User: The target is T3SS (YopN, CesT) and YbjN peptide-binding chaperone 1, from Micromonospora.

Target sequence: MNRTDGKAIAALFEQIGWTCEVVDEHTVVTGYRCPVPGYHYPLLIEVKATPHWVYLRALLQREVSFAARGPVLRLISELNVHSRQAKFLLVQGCVVIQAEVPAVQWHPGVFQDMLQTVCRLGTYSGVEISVLATDLTVGVLFEAVQRRAEEADAHTLLGQPEQELDFDISVNRIQDWSQPSEGDA

Starting minibinder: MSIKKIVKLLKNPDTREFFLEKAEELLDEGKISRPMAYFLIIILNYFAGDGKFRELKKRLIEKFF

Modelled complex:
Amino acid sequence: MNRTDGKAIAALFEQIGWTCEVVDEHTVVTGYRCPVPGYHYPLLIEVKATPHWVYLRALLQREVSFAARGPVLRLISELNVHSRQAKFLLVQGCVVIQAEVPAVQWHPGVFQDMLQTVCRLGTYSGVEISVLATDLTVGVLFEAVQRRAEEADAHTLLGQPEQELDFDISVNRIQDWSQPSEGDA
Amino acid sequence: MSIKKIVKLLKNPDTREFFLEKAEELLDEGKISRPMAYFLIIILNYFAGDGKFRELKKRLIEKFF
């Protein structure tokens, strides 16, 4: 597939039984209702092709309150540490999950992997992000719990989490998690 | 703060009791939304052996689900 346009993207959605709308020559939109028990969390999904990249973006949360932006940024920073193929972004007050691939690598298998990844991230993290983004009470509760925990640590013992970064300072450990791809350049 | 981090903090019994007091206060004041109730239930499930956590979970389910 050397060229990707809105009709080609829509055909990929139709092959998996999804309805969608071609909004222009290069862009398709659709929706996904995350299957969260007792609560539906909708994702608005856009697939946009450019000459060099195909982007798959899901709008997860609109209008993050100003007071919640700090806590939300800290949460998505934590989530992004473990996320592969896709990332959470806070852009213009909205939380977006984005995956992208070079246009030359775009094919039906990659489309399905990107879509599945974005939908999984929305399903697993969407309620947490939405609640934190819109309900300041959650932020207040969590900050109070954290302060109480810090007071308890001051009375007992230090407790530094050494997970993930407890490594030998040899060069090998740096290379294990730092494999920059030159294919993006 | 992620679910993983809050659960880690709640391993301390004093912090756990404080969390319960504040969550119950918010519930009594009508300040818990249905999405927040679902989110709290996920946290409470990590401590299913605690009788106070089970009672709060029951209250949240009855009120919101």
């Amino acid at each position: 597939m050397n060229r990707t346009d809105g009709k080609a993207i829509a055909a990929l959605f139709e092959q998996i039984g999804w309805t969608c709308e071609v909004v222009d020559e290069h862009t398709v939109v659709t929706g996904y209702r995350c299957p969260v028990p007792g609560y539906h969390y909708p994702l608005l999904i856009e697939v946009k092709a450019t000459p060099h990249w195909v982007y798959l973006r899901a709008l997860l949360q609109r209008e993050v309150s100003f007071a919640a932006r700090g806590p939300v940024l800290r949460l998505i920073s934590e989530l992004n540490v473990h996320s592969r193929q896709a990332k959470f972004l806070l852009v213009q007050g909205c939380v977006v999950i984005q995956a992208e691939v070079p246009a030359v690598q775009w094919h039906p298998g990659v489309f399905q992997d990107m879509l599945q990844t974005v939908c999984r991230l929305g399903t697993y993290s969407g309620v947490e992000i939405s609640v934190l983004a819109t309900d300041l009470t959650v932020g207040v509760l969590f900050e109070a719990v954290q302060r109480r925990a810090e007071e308890a640590d001051a009375h007992t013992l230090l407790g530094q989490p050494e997970q993930e970064l407890d490594f030998d300072i040899s060069v090998n450990r740096i290379q294990d998690w730092s494999q920059p791809s030159e294919g993006d350049a | 703060m992620s679910i993983k981090k809050i659960v880690k903090l709640l391993k301390n019994p004093d912090t756990r009791e404080f969390f319960l007091e504040k969550a119950e206060e918010l519930l009594d004041e009508g300040k818990i939304s249905r999405p927040m109730a679902y989110f709290l239930i996920i946290i409470l499930n990590y401590f299913a052996g605690d009788g106070k956590f089970r009672e709060l979970k029951k209250r949240l389910i009855e009120k919101f689900f």

All structures and effects on binding here are a model's predictions, plausible but unmeasured.

In the first trial, what do the binder swaps Lys5Ser, Ile6Val and Thr15Val do?

Reply: Together they are predicted to stabilize the complex, and this becomes the working design. In the binder's first helix, Ser5 replaces a salt bridge to target Glu78 with a hydrogen bond, while Val6 keeps target Phe142 but loses Val145. In the second, Val15 rests against target Arg148 and Ala149, which threonine only grazes, though binder Asp14 loses its salt bridge to Arg148. Better nonpolar packing may outweigh the losses, but no single swap can take the credit.

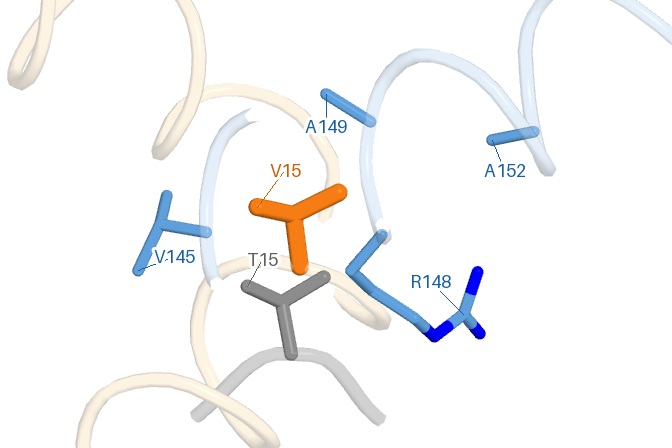
Thr15Val, with the old side chain gray, the new one orange, and target Val145, Arg148, Ala149 and Ala152 blue. Here and below, any dashes link polar atoms that lie close in one sampled model; the description keeps to bonds found in a majority of the models.

User: What about Lys4Leu with Phe19Ile?

Reply: The pair underperforms badly in silico and is dropped. Binder Lys4 has no lasting target contact, whereas Phe19, in the second helix, lies against target Leu141 and Val145. Losing that ring is the likelier cause, though the variant cannot be placed reliably on the target.

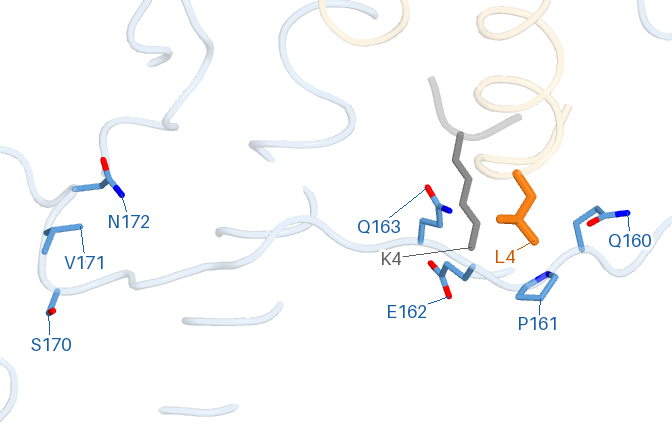
Lys4Leu, with target residues including Gln160, Pro161, Glu162 and Val171.

User: How do Met1Phe, Lys4Glu and Asn12Ile fare?

Reply: They are predicted to destabilize the complex, so the working design stands. Binder Met1 contacts target Gln146, and Phe1 adds Arg74, Phe142 and Glu143. Binder position 4 stays free, while Ile12, in a loop, brushes target Ala149 and Asp153 as well as Ala152. The binder also shifts, and the added contacts do not explain the decline.

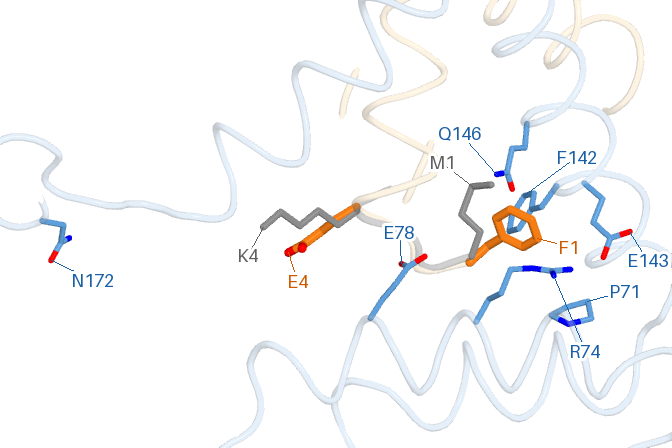
Met1Phe and Lys4Glu, with target residues including Arg74, Phe142, Glu143 and Gln146.

User: And Phe19Trp alone?

Reply: This swap is predicted to destabilize the complex severely and is discarded. Phenylalanine fits against target Leu141 and Val145, but tryptophan leaves no trustworthy binding arrangement. The larger ring system is probably too bulky for this patch.

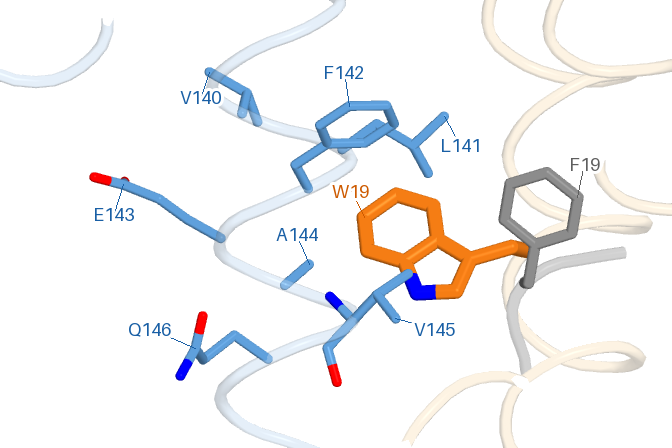
Phe19Trp overlaid on the earlier design's pose, with target residues including Leu141 and Val145.

User: What does Ser5Glu do?

Reply: It underperforms by a wide margin in silico, so serine stays. Ser5 hydrogen-bonds to target Glu78, and glutamate would put two negative charges side by side. Repulsion is a reasonable inference, although the variant's placement is uncertain.

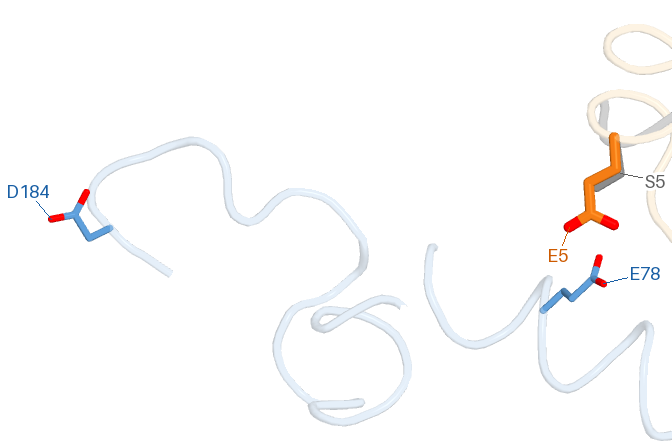
Ser5Glu, with target Glu78 and Asp184.

User: What happens with Met1Arg and Ser2Gly?

Reply: A large destabilization is predicted, and neither is kept. At the binder's N-terminus, Met1 touches target Gln146, and Ser2 hydrogen-bonds to target Glu78 through both backbone and side chain. Glycine removes the hydroxyl and adds flexibility, while arginine puts a charge in place of a nonpolar group. Either could explain why no dependable pose emerges.

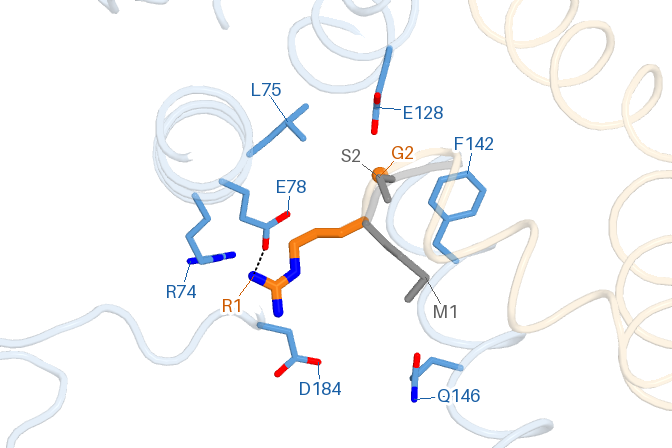
Met1Arg and Ser2Gly, with target residues including Arg74, Glu78, Phe142 and Gln146.

User: How about Arg34Asn, Tyr38Gln and Phe39Tyr, in the third helix?

Reply: This trial greatly underperforms in silico and is set aside. In the working design, Arg34 hydrogen-bonds to the backbone of target Gly38, Tyr38 covers target Val36, Pro37 and Val127, and Phe39 meets target Glu128, Val138 and Phe142. More polar side chains may suit these largely nonpolar surfaces poorly, but the new contacts are unresolved and the swaps cannot be separated.

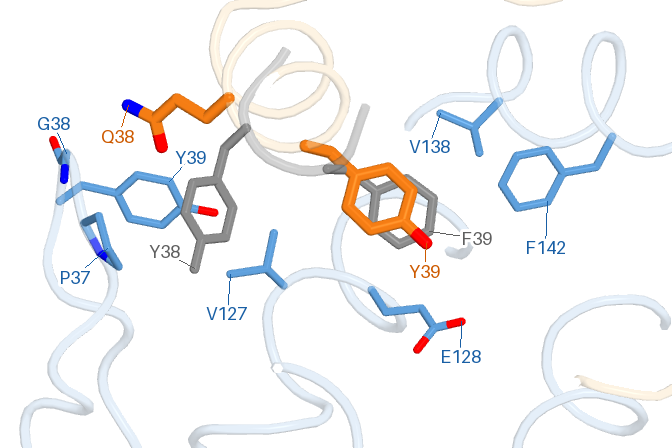
Phe39Tyr and Tyr38Gln overlaid on the earlier design's pose, with target residues including Pro37, Val127, Glu128 and Phe142.

User: And Phe39Ile?

Reply: It outperforms the working design in silico and is carried forward. Ile39 keeps target Glu128 and trades Val138 and Phe142 for Val127 and Val131. Elsewhere, binder Met1 gains target Phe142, and binder Tyr38 loses target Pro37. A compact, branched hydrophobe seems to fit these valines better than the ring does.

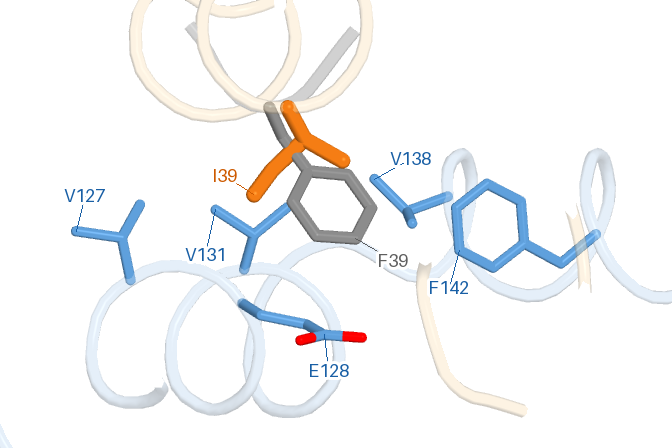
Phe39Ile, with target Val127, Glu128, Val131, Val138 and Phe142.

User: What comes of Ile3Tyr?

Reply: Tyrosine is predicted to destabilize the complex sharply, so isoleucine remains. At the start of the first helix, Ile3 leans on target Glu128 and hydrogen-bonds to it through the backbone. The variant has no reliable placement, perhaps because the ring crowds this close approach.

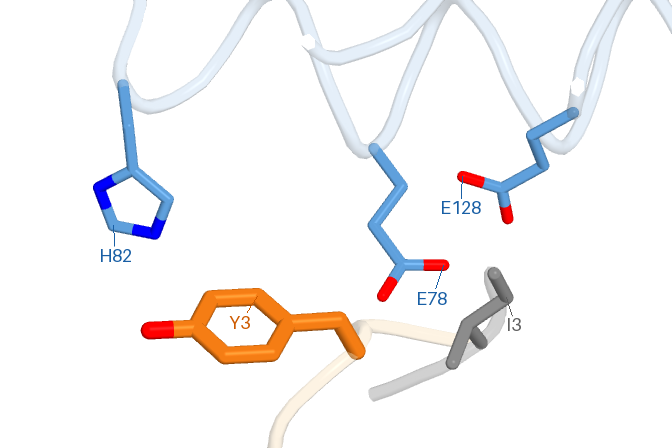
Ile3Tyr overlaid on the earlier design's pose, with target Glu78, His82 and Glu128.

User: What about Arg34Lys?

Reply: Predicted stability is about the same, and the working design keeps arginine. Lysine loses the hydrogen bond to target Gly38 and finds no lasting replacement, suggesting that this bond contributes little.

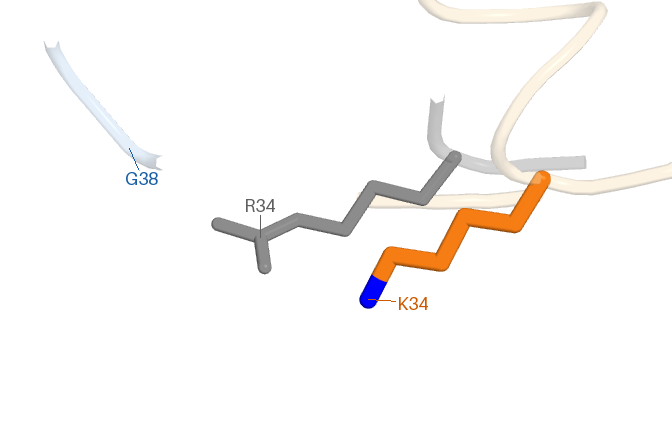
Arg34Lys, with target Gly38.

User: How do Asp14Glu and Pro35Gly do?

Reply: The pair is predicted to stabilize the complex, and both join the working design. In the second helix, Asp14 only skims target Arg148, whereas the longer Glu14 forms a salt bridge with it. In the third, Gly35 gives up proline's packing against target Tyr39, just brushing it and Val131, and binder Met36 gains target Leu141. The salt bridge plausibly helps, but neither swap is tested alone.

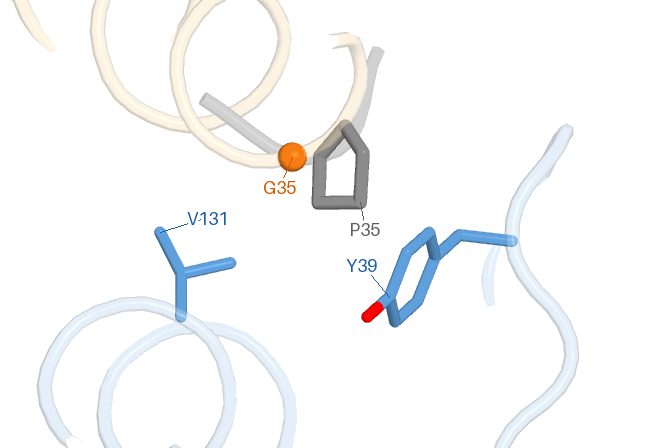
Pro35Gly, with target Tyr39 and Val131.

User: What about Phe18Leu, Phe19Gln and Ser33Thr?

Reply: In silico they underperform heavily and are left behind. Binder Phe18 lies against target Ala144, Val145 and Arg148, Phe19 against Leu141 and Val145, and the binder's loop residue Ser33 hydrogen-bonds to target Asp135. The variant's contacts are uncertain. Removing both rings probably undermines the hydrophobic interface, in line with the other trials at position 19.

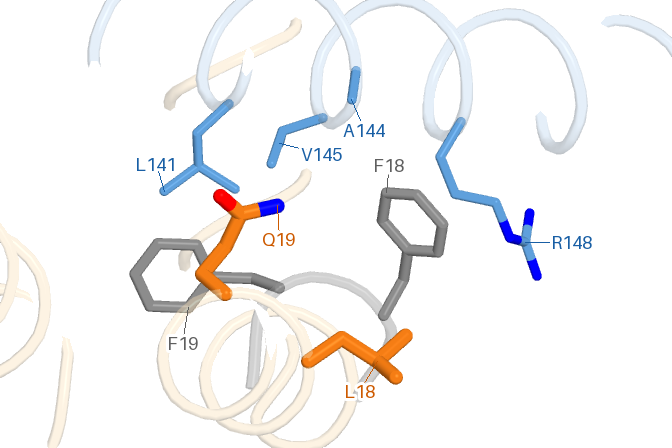
Phe18Leu and Phe19Gln overlaid on the earlier design's pose, with target Leu141, Ala144, Val145 and Arg148.

User: And Ile3Thr, Glu14Arg and Leu26Arg?

Reply: These are predicted to destabilize the complex greatly, and none is adopted. Threonine shrinks the side chain beside target Glu128, Arg14 reverses the charge facing target Arg148, and Arg26 replaces a second-helix leucine that sits against target Thr137. Each could hurt, and there is no credible pose to tell them apart.

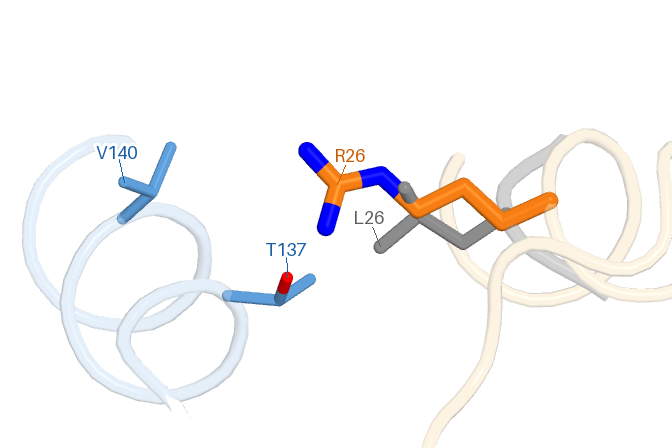
Leu26Arg overlaid on the earlier design's pose, with target Thr137 and Val140.

User: What do Ile3Asn and Leu9Met do?

Reply: They underperform markedly in silico, leaving the working design unchanged. Binder Ile3 contacts target Glu128, and Leu9, further along the first helix, nestles against target Val145, Gln146 and Ala149. The variant cannot be positioned with confidence. Losing Ile3 may be enough, though the more flexible methionine could contribute.

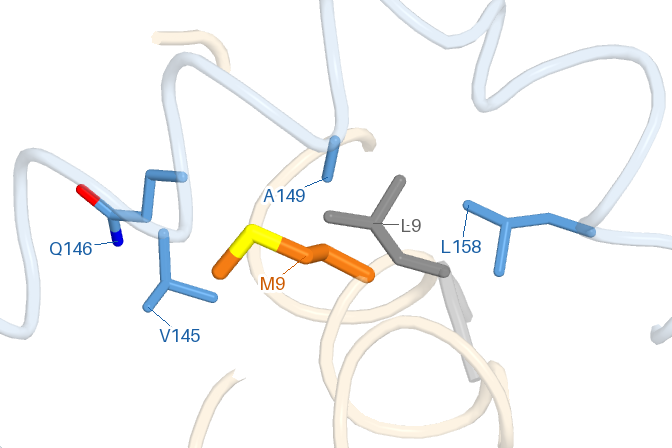
Leu9Met, with target Val145, Gln146, Ala149 and Leu158.

User: How does Arg34Asp fare?

Reply: It comes out roughly level in silico and is not carried forward. Arg34 by now only grazes target Gly38, and aspartate makes no persistent contact. Tolerance of a charge reversal suggests a peripheral position.

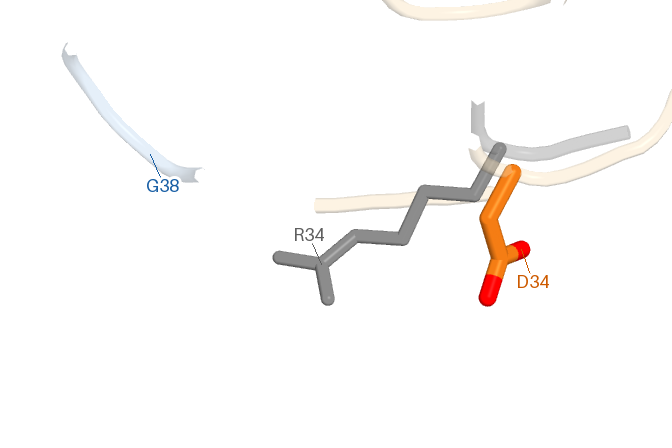
Arg34Asp, with target Gly38.

User: And Lys11Gln?

Reply: The predicted complex is about as stable as before, so lysine stays. Neither side chain engages the target from this first-helix position, which probably explains the indifference.

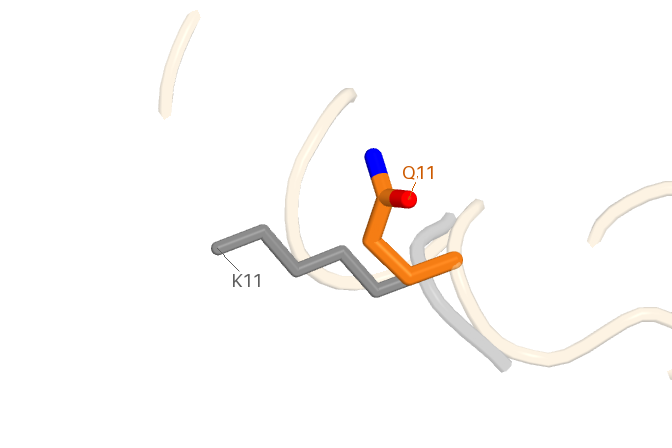
Lys11Gln, with no target residue near enough to draw.

User: What about Met36Phe?

Reply: It performs on a par with the working design in silico, and methionine is retained. Both side chains reach from the third helix to target Thr137, Val138 and Leu141, so this patch appears to accept either hydrophobic shape.

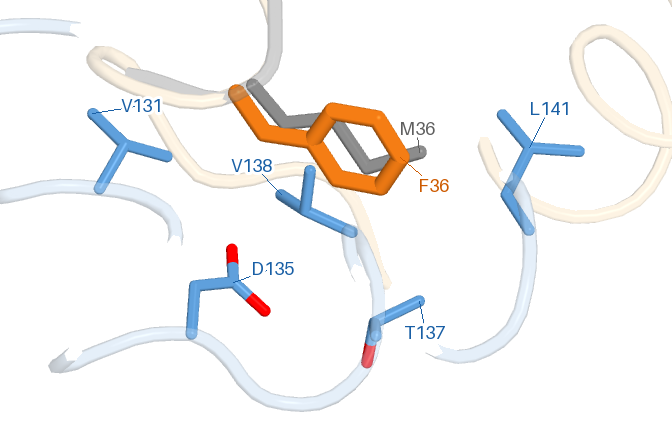
Met36Phe, with target Val131, Asp135, Thr137, Val138 and Leu141.

User: Which design is best overall?

Reply: The one carrying Lys5Ser, Ile6Val, Asp14Glu, Thr15Val, Pro35Gly and Phe39Ile. It far outperforms the starting design in silico, and its interface is confidently predicted.

Final sequence: MSIKSVVKLLKNPEVREFFLEKAEELLDEGKISRGMAYILIIILNYFAGDGKFRELKKRLIEKFF

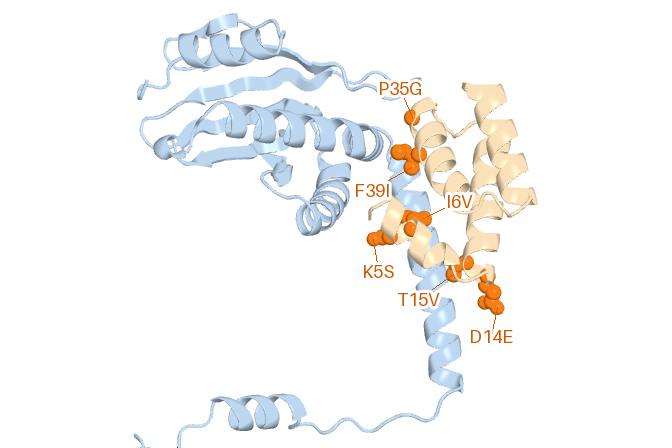
The whole final complex, with the target pale blue, the binder pale orange and side chains that differ from the start as orange spheres.

User: What does this target want from a binder?

Reply: The predictions favor hydrophobic cover for the target helix running from Thr137 to Ala149. The binder supplies it through Phe18 and Phe19, supported by Met1, Val6, Leu9, Val15, Leu26, Ile43 and either methionine or phenylalanine at 36. Near target Val127 and Val131, isoleucine is preferred to phenylalanine at binder position 39, with Tyr38 alongside.

The favored polar contacts pair binder Ser2 and Ser5 with target Glu78, the Ile3 backbone with target Glu128, Ser33 with target Asp135, and acidic Glu14 with target Arg148. Binder positions 11 and 34 look tolerant.

Single swaps argue against tyrosine at binder position 3, glutamate at 5 and tryptophan at 19. Combined swaps warn, less specifically, against removing the Ser2 hydroxyl, placing positive charge at 14 or 26, and making the hydrophobic contacts polar. Every variant that replaces Ile3 or Phe19 is predicted to destabilize the complex strongly, so both are best preserved.